The starting design is a 123-residue nanobody that sits against the β-strands and neighbouring loops of its target, an S-protein homolog from Acereae. All structures and outcomes here are computational: prediction, rather than an assay, decides how each variant fares.

Target sequence: MAQTQPAASAIDLNPKYRVRITNEFSNNDDPLVIHCWSHDDDLGVHTLWMNNEWYWEFANKFLGRTHFVCNMTHGIKEKTVDVYDTYNNDLKCEREKKCNWSIREGGFLFFSEEKNSLIKYYDWW

Starting nanobody: QVQLVESGGGLVQAGGSLRLSCAASGFTLGIYAAGWYRQAPGKEREFVAAIRWSGGSTYYADSVKGRFTISRDNAKNTVYLQMNSLKPEDTAVYYCAVEENPSGPLPPSYVYWGQGTQVTVSS

A model of the two together, with the target as the first chain:
């Protein structure tokens, strides 16, 4: 990086990433219960009622894969899905460094940087 | 560079309609909550409407419920405020704003604002 920068805004060689998971079911009969982990970390269980969300921030590994998986339940629905993965061009979120998930009756909606829109990335079934 | 540019303001008769636009450049608006605020001369800036990043929920001040509709178009990187049944008391400069923390408590210190667009409603 051959350029002058203010001391407070030096180029970040290890930028911070974020995953956000939002419960957007249309009613509050059951919560969305999520349990997320990576190879190195168990992020614990979080209970999200309607319109609530949870996020975490992390730095990617300098070499190797950064990969987060979540088990999610809503009533009788249950699924385990990838929510971040440096080895998946869709799920590494390199432009904004933010992966945004909206979890609904109809499935797992993900904000696609390529399409600049929410898309249904996974179904419950 | 990051910009929010409002447009669509103007002079309109009471009972009329206007549609405000807020176009973002330099960042992806579709991952942020966005809102409209307004300020009349000599008054404090007040909340008008907000929309979650996902488009799943919208929020309105009581004074505009049923008359104004906020929406977003991620393909155009733009947020809209459709204003119907306008009243003289809606006269104000309208500002578009974004916030990074859309859930839970109010956005703390991170708020980016546009320059504003004048709406004038005559009787």
């Amino acid at each position: 990086m051959a350029q002058t920068q203010p001391a407070a805004s030096a180029i970040d060689l290890n930028p911070k990433y974020r995953v956000r998971i939002t419960n957007e079911f249309s009613n509050n009969d059951d919560p969305l219960v999520i349990h997320c982990w990576s190879h190195d970390d168990d992020l614990g269980v979080h209970t999200l009622w309607m319109n609530n969300e949870w996020y975490w921030e992390f730095a990617n590994k300098f070499l190797g894969r950064t990969h987060f998986v979540c088990n999610m339940t809503h009533g009788i629905k249950e699924k385990t899905v990838d929510v971040y993965d440096t080895y998946n061009n869709d799920l590494k979120c390199e432009r904004e460094k933010k992966c945004n998930w909206s979890i609904r009756e109809g499935g797992f909606l993900f904000f696609s940087e390529e399409k600049n829109s929410l898309i249904k990335y996974y179904d419950w079934w | 560079q990051v910009q929010l540019v409002e447009s669509g303001g103007g002079l309109v008769q009471a009972g009329g309609s206007l549609r405000l636009s807020c176009a973002a450049s330099g960042f992806t608006l579709g991952i942020y909550a966005a809102g409209w605020y307004r300020q009349a001369p000599g008054k404090e800036r007040e909340f008008v409407a907000a929309i979650r990043w996902s488009g799943g929920s919208t929020y309105y001040a009581d004074s505009v419920k049923g008359r104004f509709t906020i929406s977003r178009d991620n393909a155009k990187n733009t947020v809209y405020l459709q204003m119907n049944s306008l009243k003289p008391e809606d006269t104000a400069v309208y500002y578009c704003a974004v916030e990074e923390n859309p859930s839970g408590p109010l956005p703390p210190s991170y708020v980016y604002w546009g320059q504003g667009t004048q709406v004038t409603v005559s009787s």

Numbering runs sequentially along each chain, not by an antibody scheme. In the binder's CDR1 loop, Thr28 and Ile31 cover target Glu96 and Phe111. In CDR2, Trp53 lies across the target's strands, while Arg52 and Ser54 reach target Glu24. CDR3 adds a salt bridge from its Glu100 to target Lys98.

What does Pro102Tyr do in CDR3, where the proline only grazes target Glu53? It is predicted to impair binding severely, so the starting design remains the parent, the design on which the next variant is built. The variant cannot be placed reliably on the target. Proline may hold the loop in shape, or tyrosine may be too bulky here.

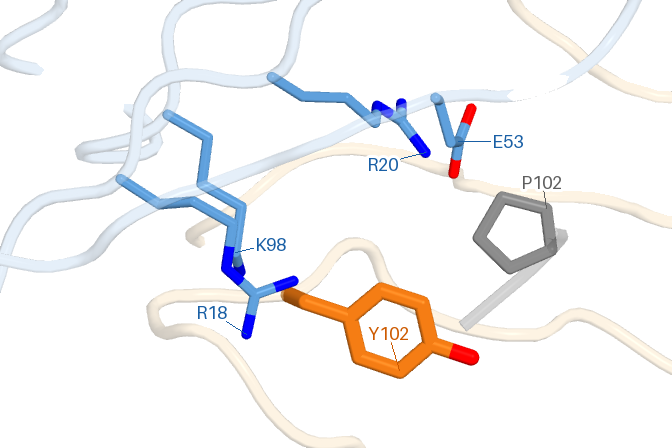
Pro102Tyr laid onto the parent's pose, with the old side chain gray, the new one orange and target Arg18, Arg20, Glu53 and Lys98 blue. Each close-up shows one of several predicted models, with close polar atoms joined by dashes; a bond that most other predictions lack is treated as absent in the text.

How does Thr28Leu fare in CDR1, where threonine hydrogen-bonds to target Glu96 and rests against it and Phe111? The substitution is expected to enhance affinity, and this variant becomes the parent. The pose shifts, and Leu28 lies against target Arg95, Glu96 and Glu113, with a backbone hydrogen bond to Glu96. Leucine probably suits the hydrocarbon stretches of these charged side chains.

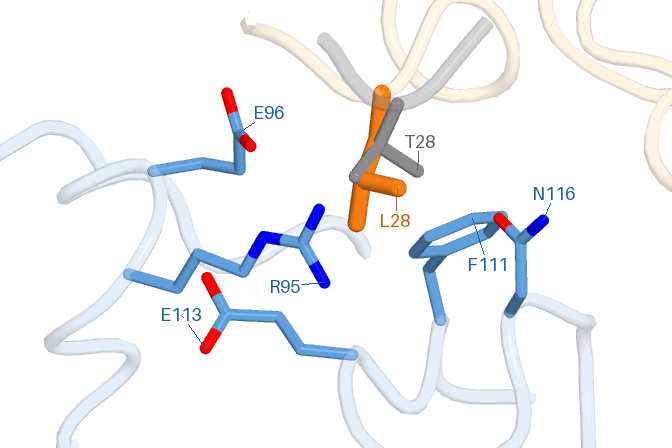
Thr28Leu beside target Arg95, Glu96, Phe111, Glu113 and Asn116.

Binder Ser57, in CDR2, just brushes target Asn51, so what comes of Ser57Lys? Predicted binding is essentially unchanged, and the parent is kept. Lysine makes the same marginal contact, while binder Arg52 loses its salt bridge to target Glu53 at no evident cost.

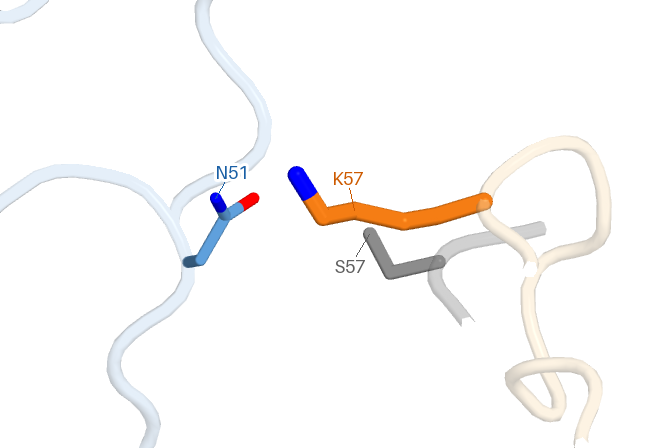
Ser57Lys near target Asn51.

What happens with Gly30Pro, at a CDR1 glycine in faint contact with target Phe111? Expected affinity is sharply reduced, and glycine stays. No dependable pose emerges. Proline restricts the backbone and removes its amide hydrogen, which could distort the loop between binder Leu28 and Ile31.

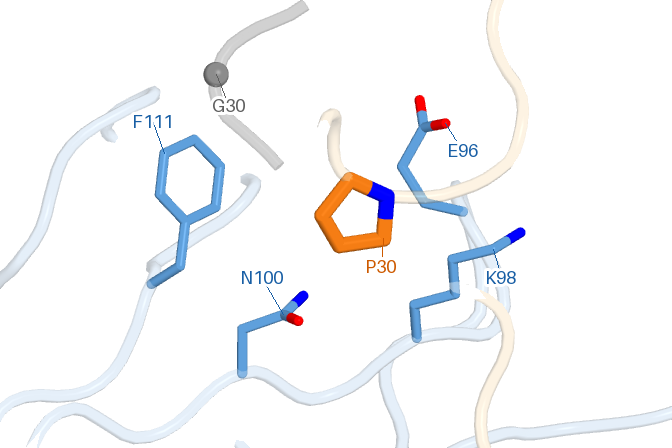
Gly30Pro laid onto the parent's pose, with target Glu96, Lys98, Asn100 and Phe111.

What follows from Trp53Ile, given that this CDR2 tryptophan contacts target Arg20, Asn100, Trp101, Ser102 and Leu118? The prediction is greatly impaired binding, so tryptophan is retained. The binder's placement becomes uncertain. Isoleucine is also hydrophobic, but it probably cannot span the surface that the broad indole ring covers.

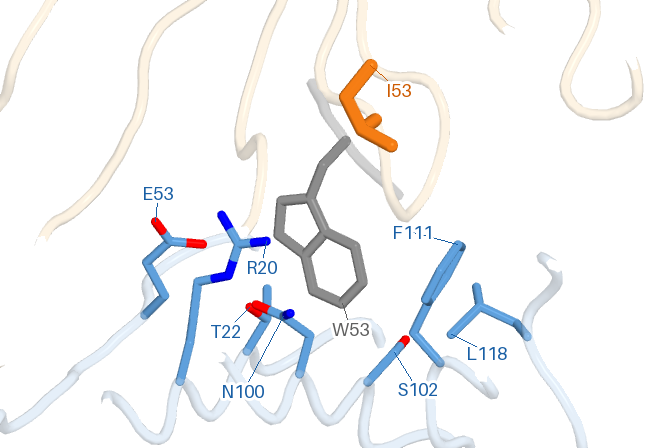
Trp53Ile laid onto the parent's pose, among target residues including Arg20, Asn100, Ser102 and Leu118.

Does Ser57Ala, which removes the hydroxyl from the serine skirting target Asn51, make a difference? Affinity is expected to stay about level, and the substitution is not adopted. Alanine has no lasting target contact. Binder Leu28 gains contact with target Phe111, while binder Arg52 stops leaning on target Asn51. With serine, lysine and alanine faring alike, position 57 appears to contribute little.

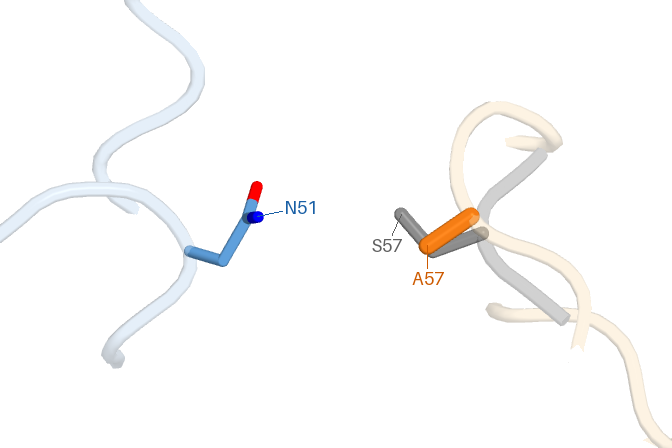
Ser57Ala near target Asn51.

Binder Gly55, in CDR2, has no consistent contact with the target, so how does Gly55Pro turn out? It is predicted to impair binding heavily and is discarded. The variant finds no well-defined position on the target. Glycine can adopt backbone angles closed to proline, and the turn carrying binder Trp53 may need them.

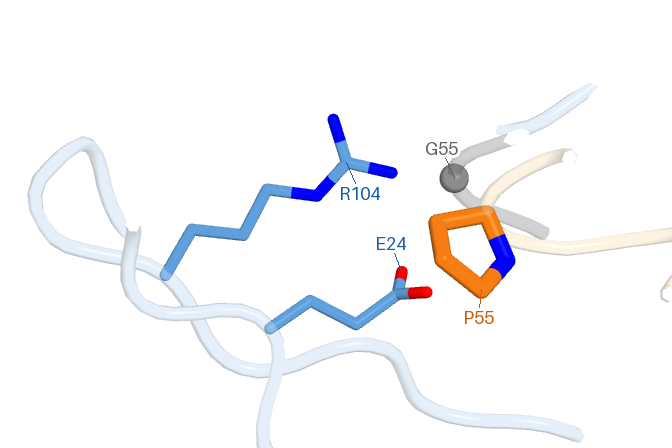
Gly55Pro laid onto the parent's pose, with target Glu24 and Arg104.

What about Gly56Lys, at the neighbouring glycine, which also lacks a stable target contact? This variant is expected to enhance affinity greatly and takes over as the parent. Lys56 lies along target Glu24 and hydrogen-bonds to its backbone. Binder Ile31 also switches its backbone hydrogen bond from target Arg20 to Asn100. The long side chain seems to extend the interface enough to outweigh any repulsion from nearby target Arg104.

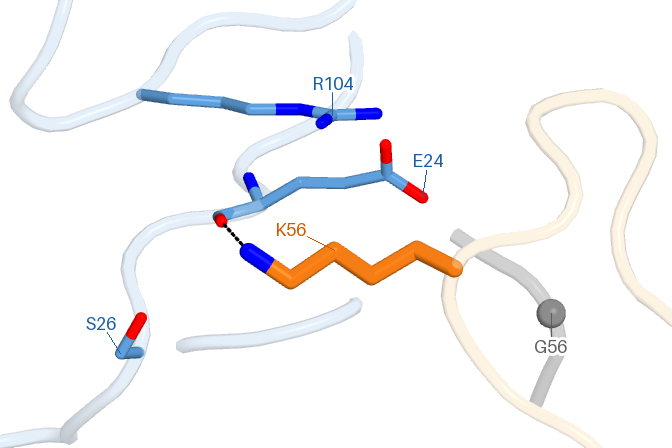
Gly56Lys beside target Glu24, Ser26 and Arg104.

What is the effect of Pro105Gly, at a CDR3 proline that makes no persistent target contact? Binding is predicted to improve, and the substitution joins Thr28Leu + Gly56Lys in the parent. Glycine has no steady contact either, but binder Asn101 gains a hydrogen bond to target Arg18, and binder Ile31 recovers its backbone bond to target Arg20. The benefit is probably indirect, with a more flexible CDR3 settling better against the target.

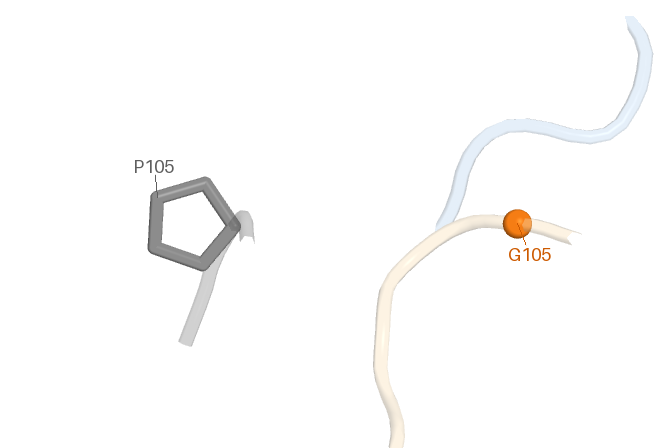
Pro105Gly, with the old binder laid onto the new pose and no target residue close enough to draw.

In this parent, Lys56 touches target Glu24 and Arg104 and hydrogen-bonds to target Ser26, so what does the reversal Lys56Gly do? It is expected to reduce affinity steeply, and lysine stays. Glycine keeps none of those contacts. Elsewhere, binder Ile31 and Trp53 lose hydrogen bonds to target Asn100 and Thr22 respectively, and binder Tyr32 no longer rests on target Lys98. Lysine thus appears to steady the wider interface.

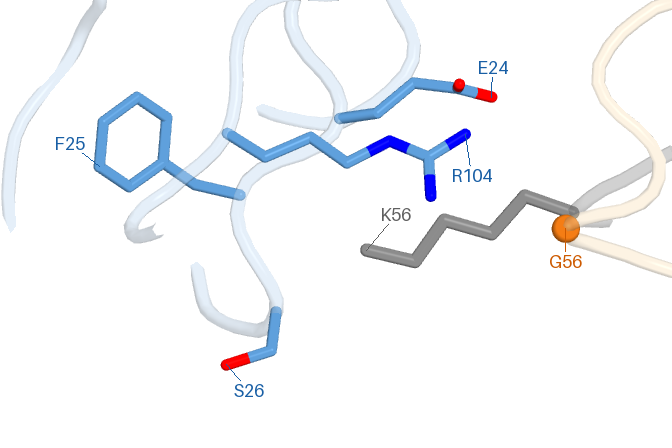
Lys56Gly beside target Glu24, Phe25, Ser26 and Arg104.

How does Arg52Val compare, when this CDR2 arginine forms salt bridges with target Glu24 and Glu53, and both touches target Asn51 and hydrogen-bonds to its backbone? Predicted affinity hardly moves, and the parent keeps arginine. Valine retains only a glancing contact with target Glu24, so the contacts do not explain the result. One possibility is that these salt bridges gain little over the same charges interacting with water.

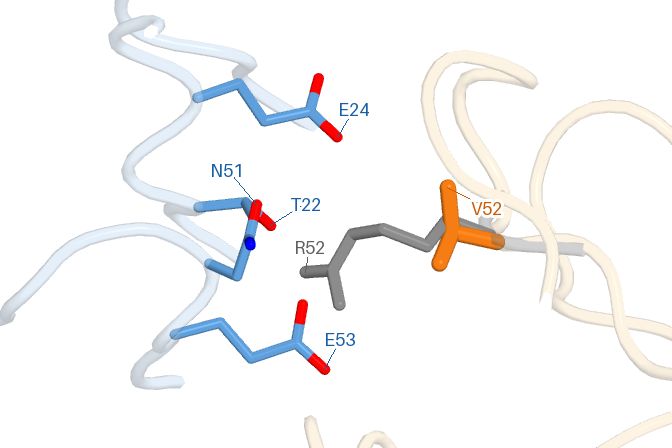
Arg52Val with target Thr22, Glu24, Asn51 and Glu53.

What does Phe27Asn bring in CDR1, where the phenylalanine scarcely reaches target Glu96? A large reduction in affinity is expected, and phenylalanine is kept. There is no trustworthy pose to inspect. An aromatic residue here often tucks into the nanobody itself, so a small polar replacement may leave CDR1 unsupported.

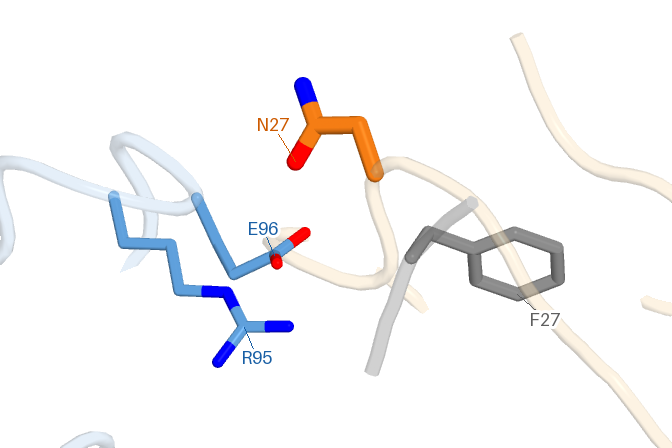
Phe27Asn laid onto the parent's pose, with target Arg95 and Glu96.

Binder Leu28 now nestles among target Arg95, Glu96, Phe111 and Glu113, with a backbone hydrogen bond to Glu96, so what results from Leu28Tyr? It is predicted to impair binding strongly, leaving the parent unchanged. Tyrosine touches only target Arg95 and Glu96, and the backbone bond is gone. Its long, rigid ring probably fits this site poorly.

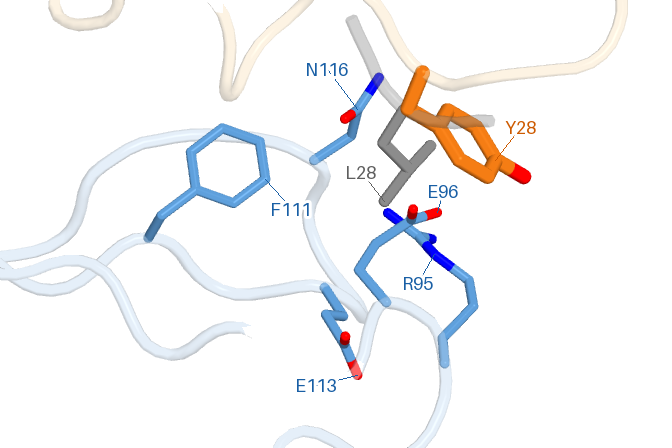
Leu28Tyr beside target Arg95, Glu96, Phe111, Glu113 and Asn116.

Does Tyr112Phe matter, where the CDR3 tyrosine rests against target Gln5? Binding is predicted to be much the same, and tyrosine remains. Phenylalanine makes no sustained target contact, which suggests that this peripheral interaction adds little.

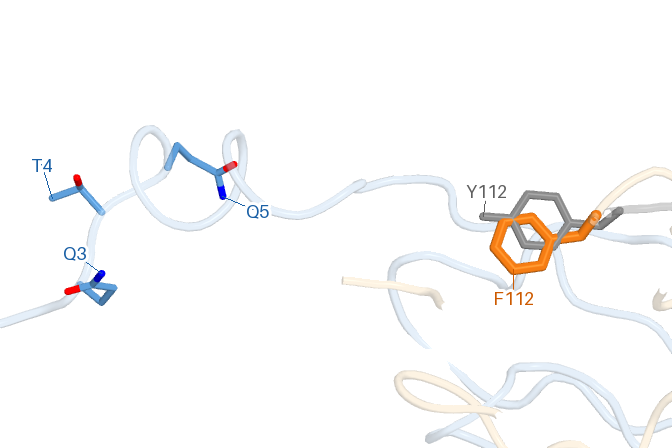
Tyr112Phe near target Gln3, Thr4 and Gln5.

How does Leu28Phe fare, replacing the same leucine against target Arg95, Glu96, Phe111 and Glu113? Affinity is expected to be greatly reduced, so leucine stays. Phenylalanine keeps all of leucine's contacts and adds target Asn116, while binder Glu100 gains a salt bridge to target Lys98. However, binder Ile31 trades its backbone hydrogen bond to target Asn100 for simple contact, binder Trp53 loses its bond to target Thr22, and binder Tyr32 comes off target Lys98. Together with the tyrosine variant, this suggests that an aromatic ring here disturbs how the binder seats, even when it touches more of the target.

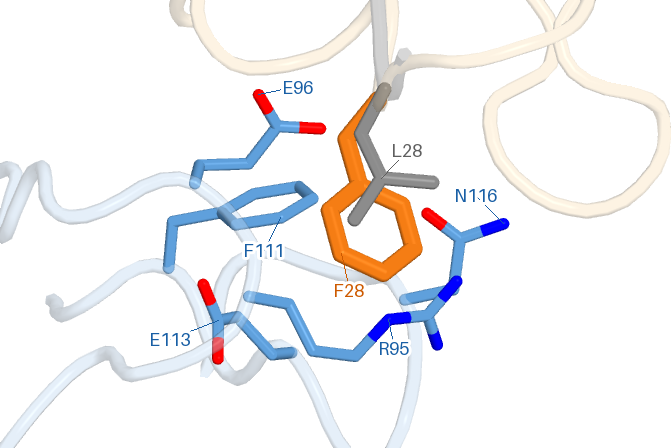
Leu28Phe beside target Arg95, Glu96, Phe111, Glu113 and Asn116.

What happens with Ile31Arg, where the CDR1 isoleucine meets target Glu96, Lys98 and Phe111 and makes backbone hydrogen bonds to target Arg20 and Asn100? The substitution is predicted to impair binding severely and is not carried forward. No reliable arrangement of the complex is found. Arginine may be too long for this site, and its charge could be repelled by target Arg20 and Lys98.

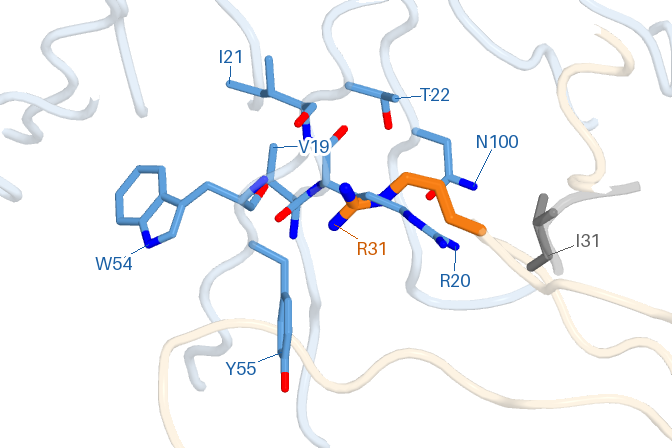
Ile31Arg laid onto the parent's pose, with target residues including Arg20, Thr22, Tyr55 and Asn100.

The best design overall is Thr28Leu + Gly56Lys + Pro105Gly. It is predicted to bind far better than the starting design, and its interface is modelled with confidence.

Final nanobody: QVQLVESGGGLVQAGGSLRLSCAASGFLLGIYAAGWYRQAPGKEREFVAAIRWSGKSTYYADSVKGRFTISRDNAKNTVYLQMNSLKPEDTAVYYCAVEENPSGGLPPSYVYWGQGTQVTVSS

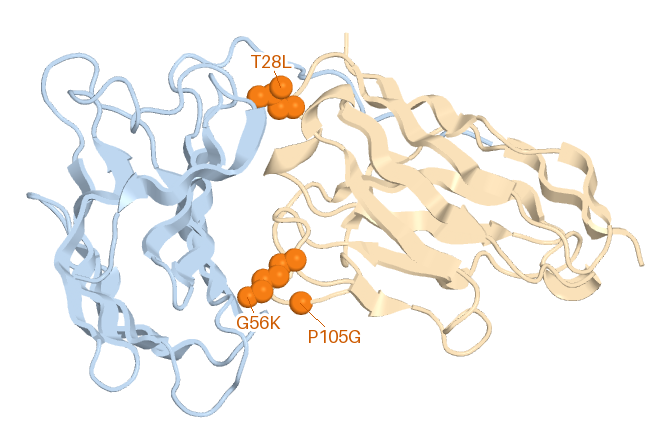
The whole final complex, with the target pale blue, the binder pale orange and the side chains that differ from the start as orange spheres.

Against this target, the predictions favor a binder with hydrophobic side chains of well-matched shape: leucine at 28 beside target Arg95, Glu96 and Phe111, isoleucine at 31 against target Lys98 and Phe111, and tryptophan at 53 across the strands. They also favor lysine at binder position 56, reaching target Glu24 and Ser26, and glycine at 105, which seems to help CDR3 meet target Arg18. Binder positions 52, 57 and 112 tolerate the substitutions tried, without gain. The predictions argue against aromatic rings at 28, arginine at 31, and shrinking 53 to isoleucine or 56 to glycine. They also favor preserving the binder residues that probably shape its loops, which means keeping Phe27 and Pro102 and avoiding proline in place of Gly30 or Gly55.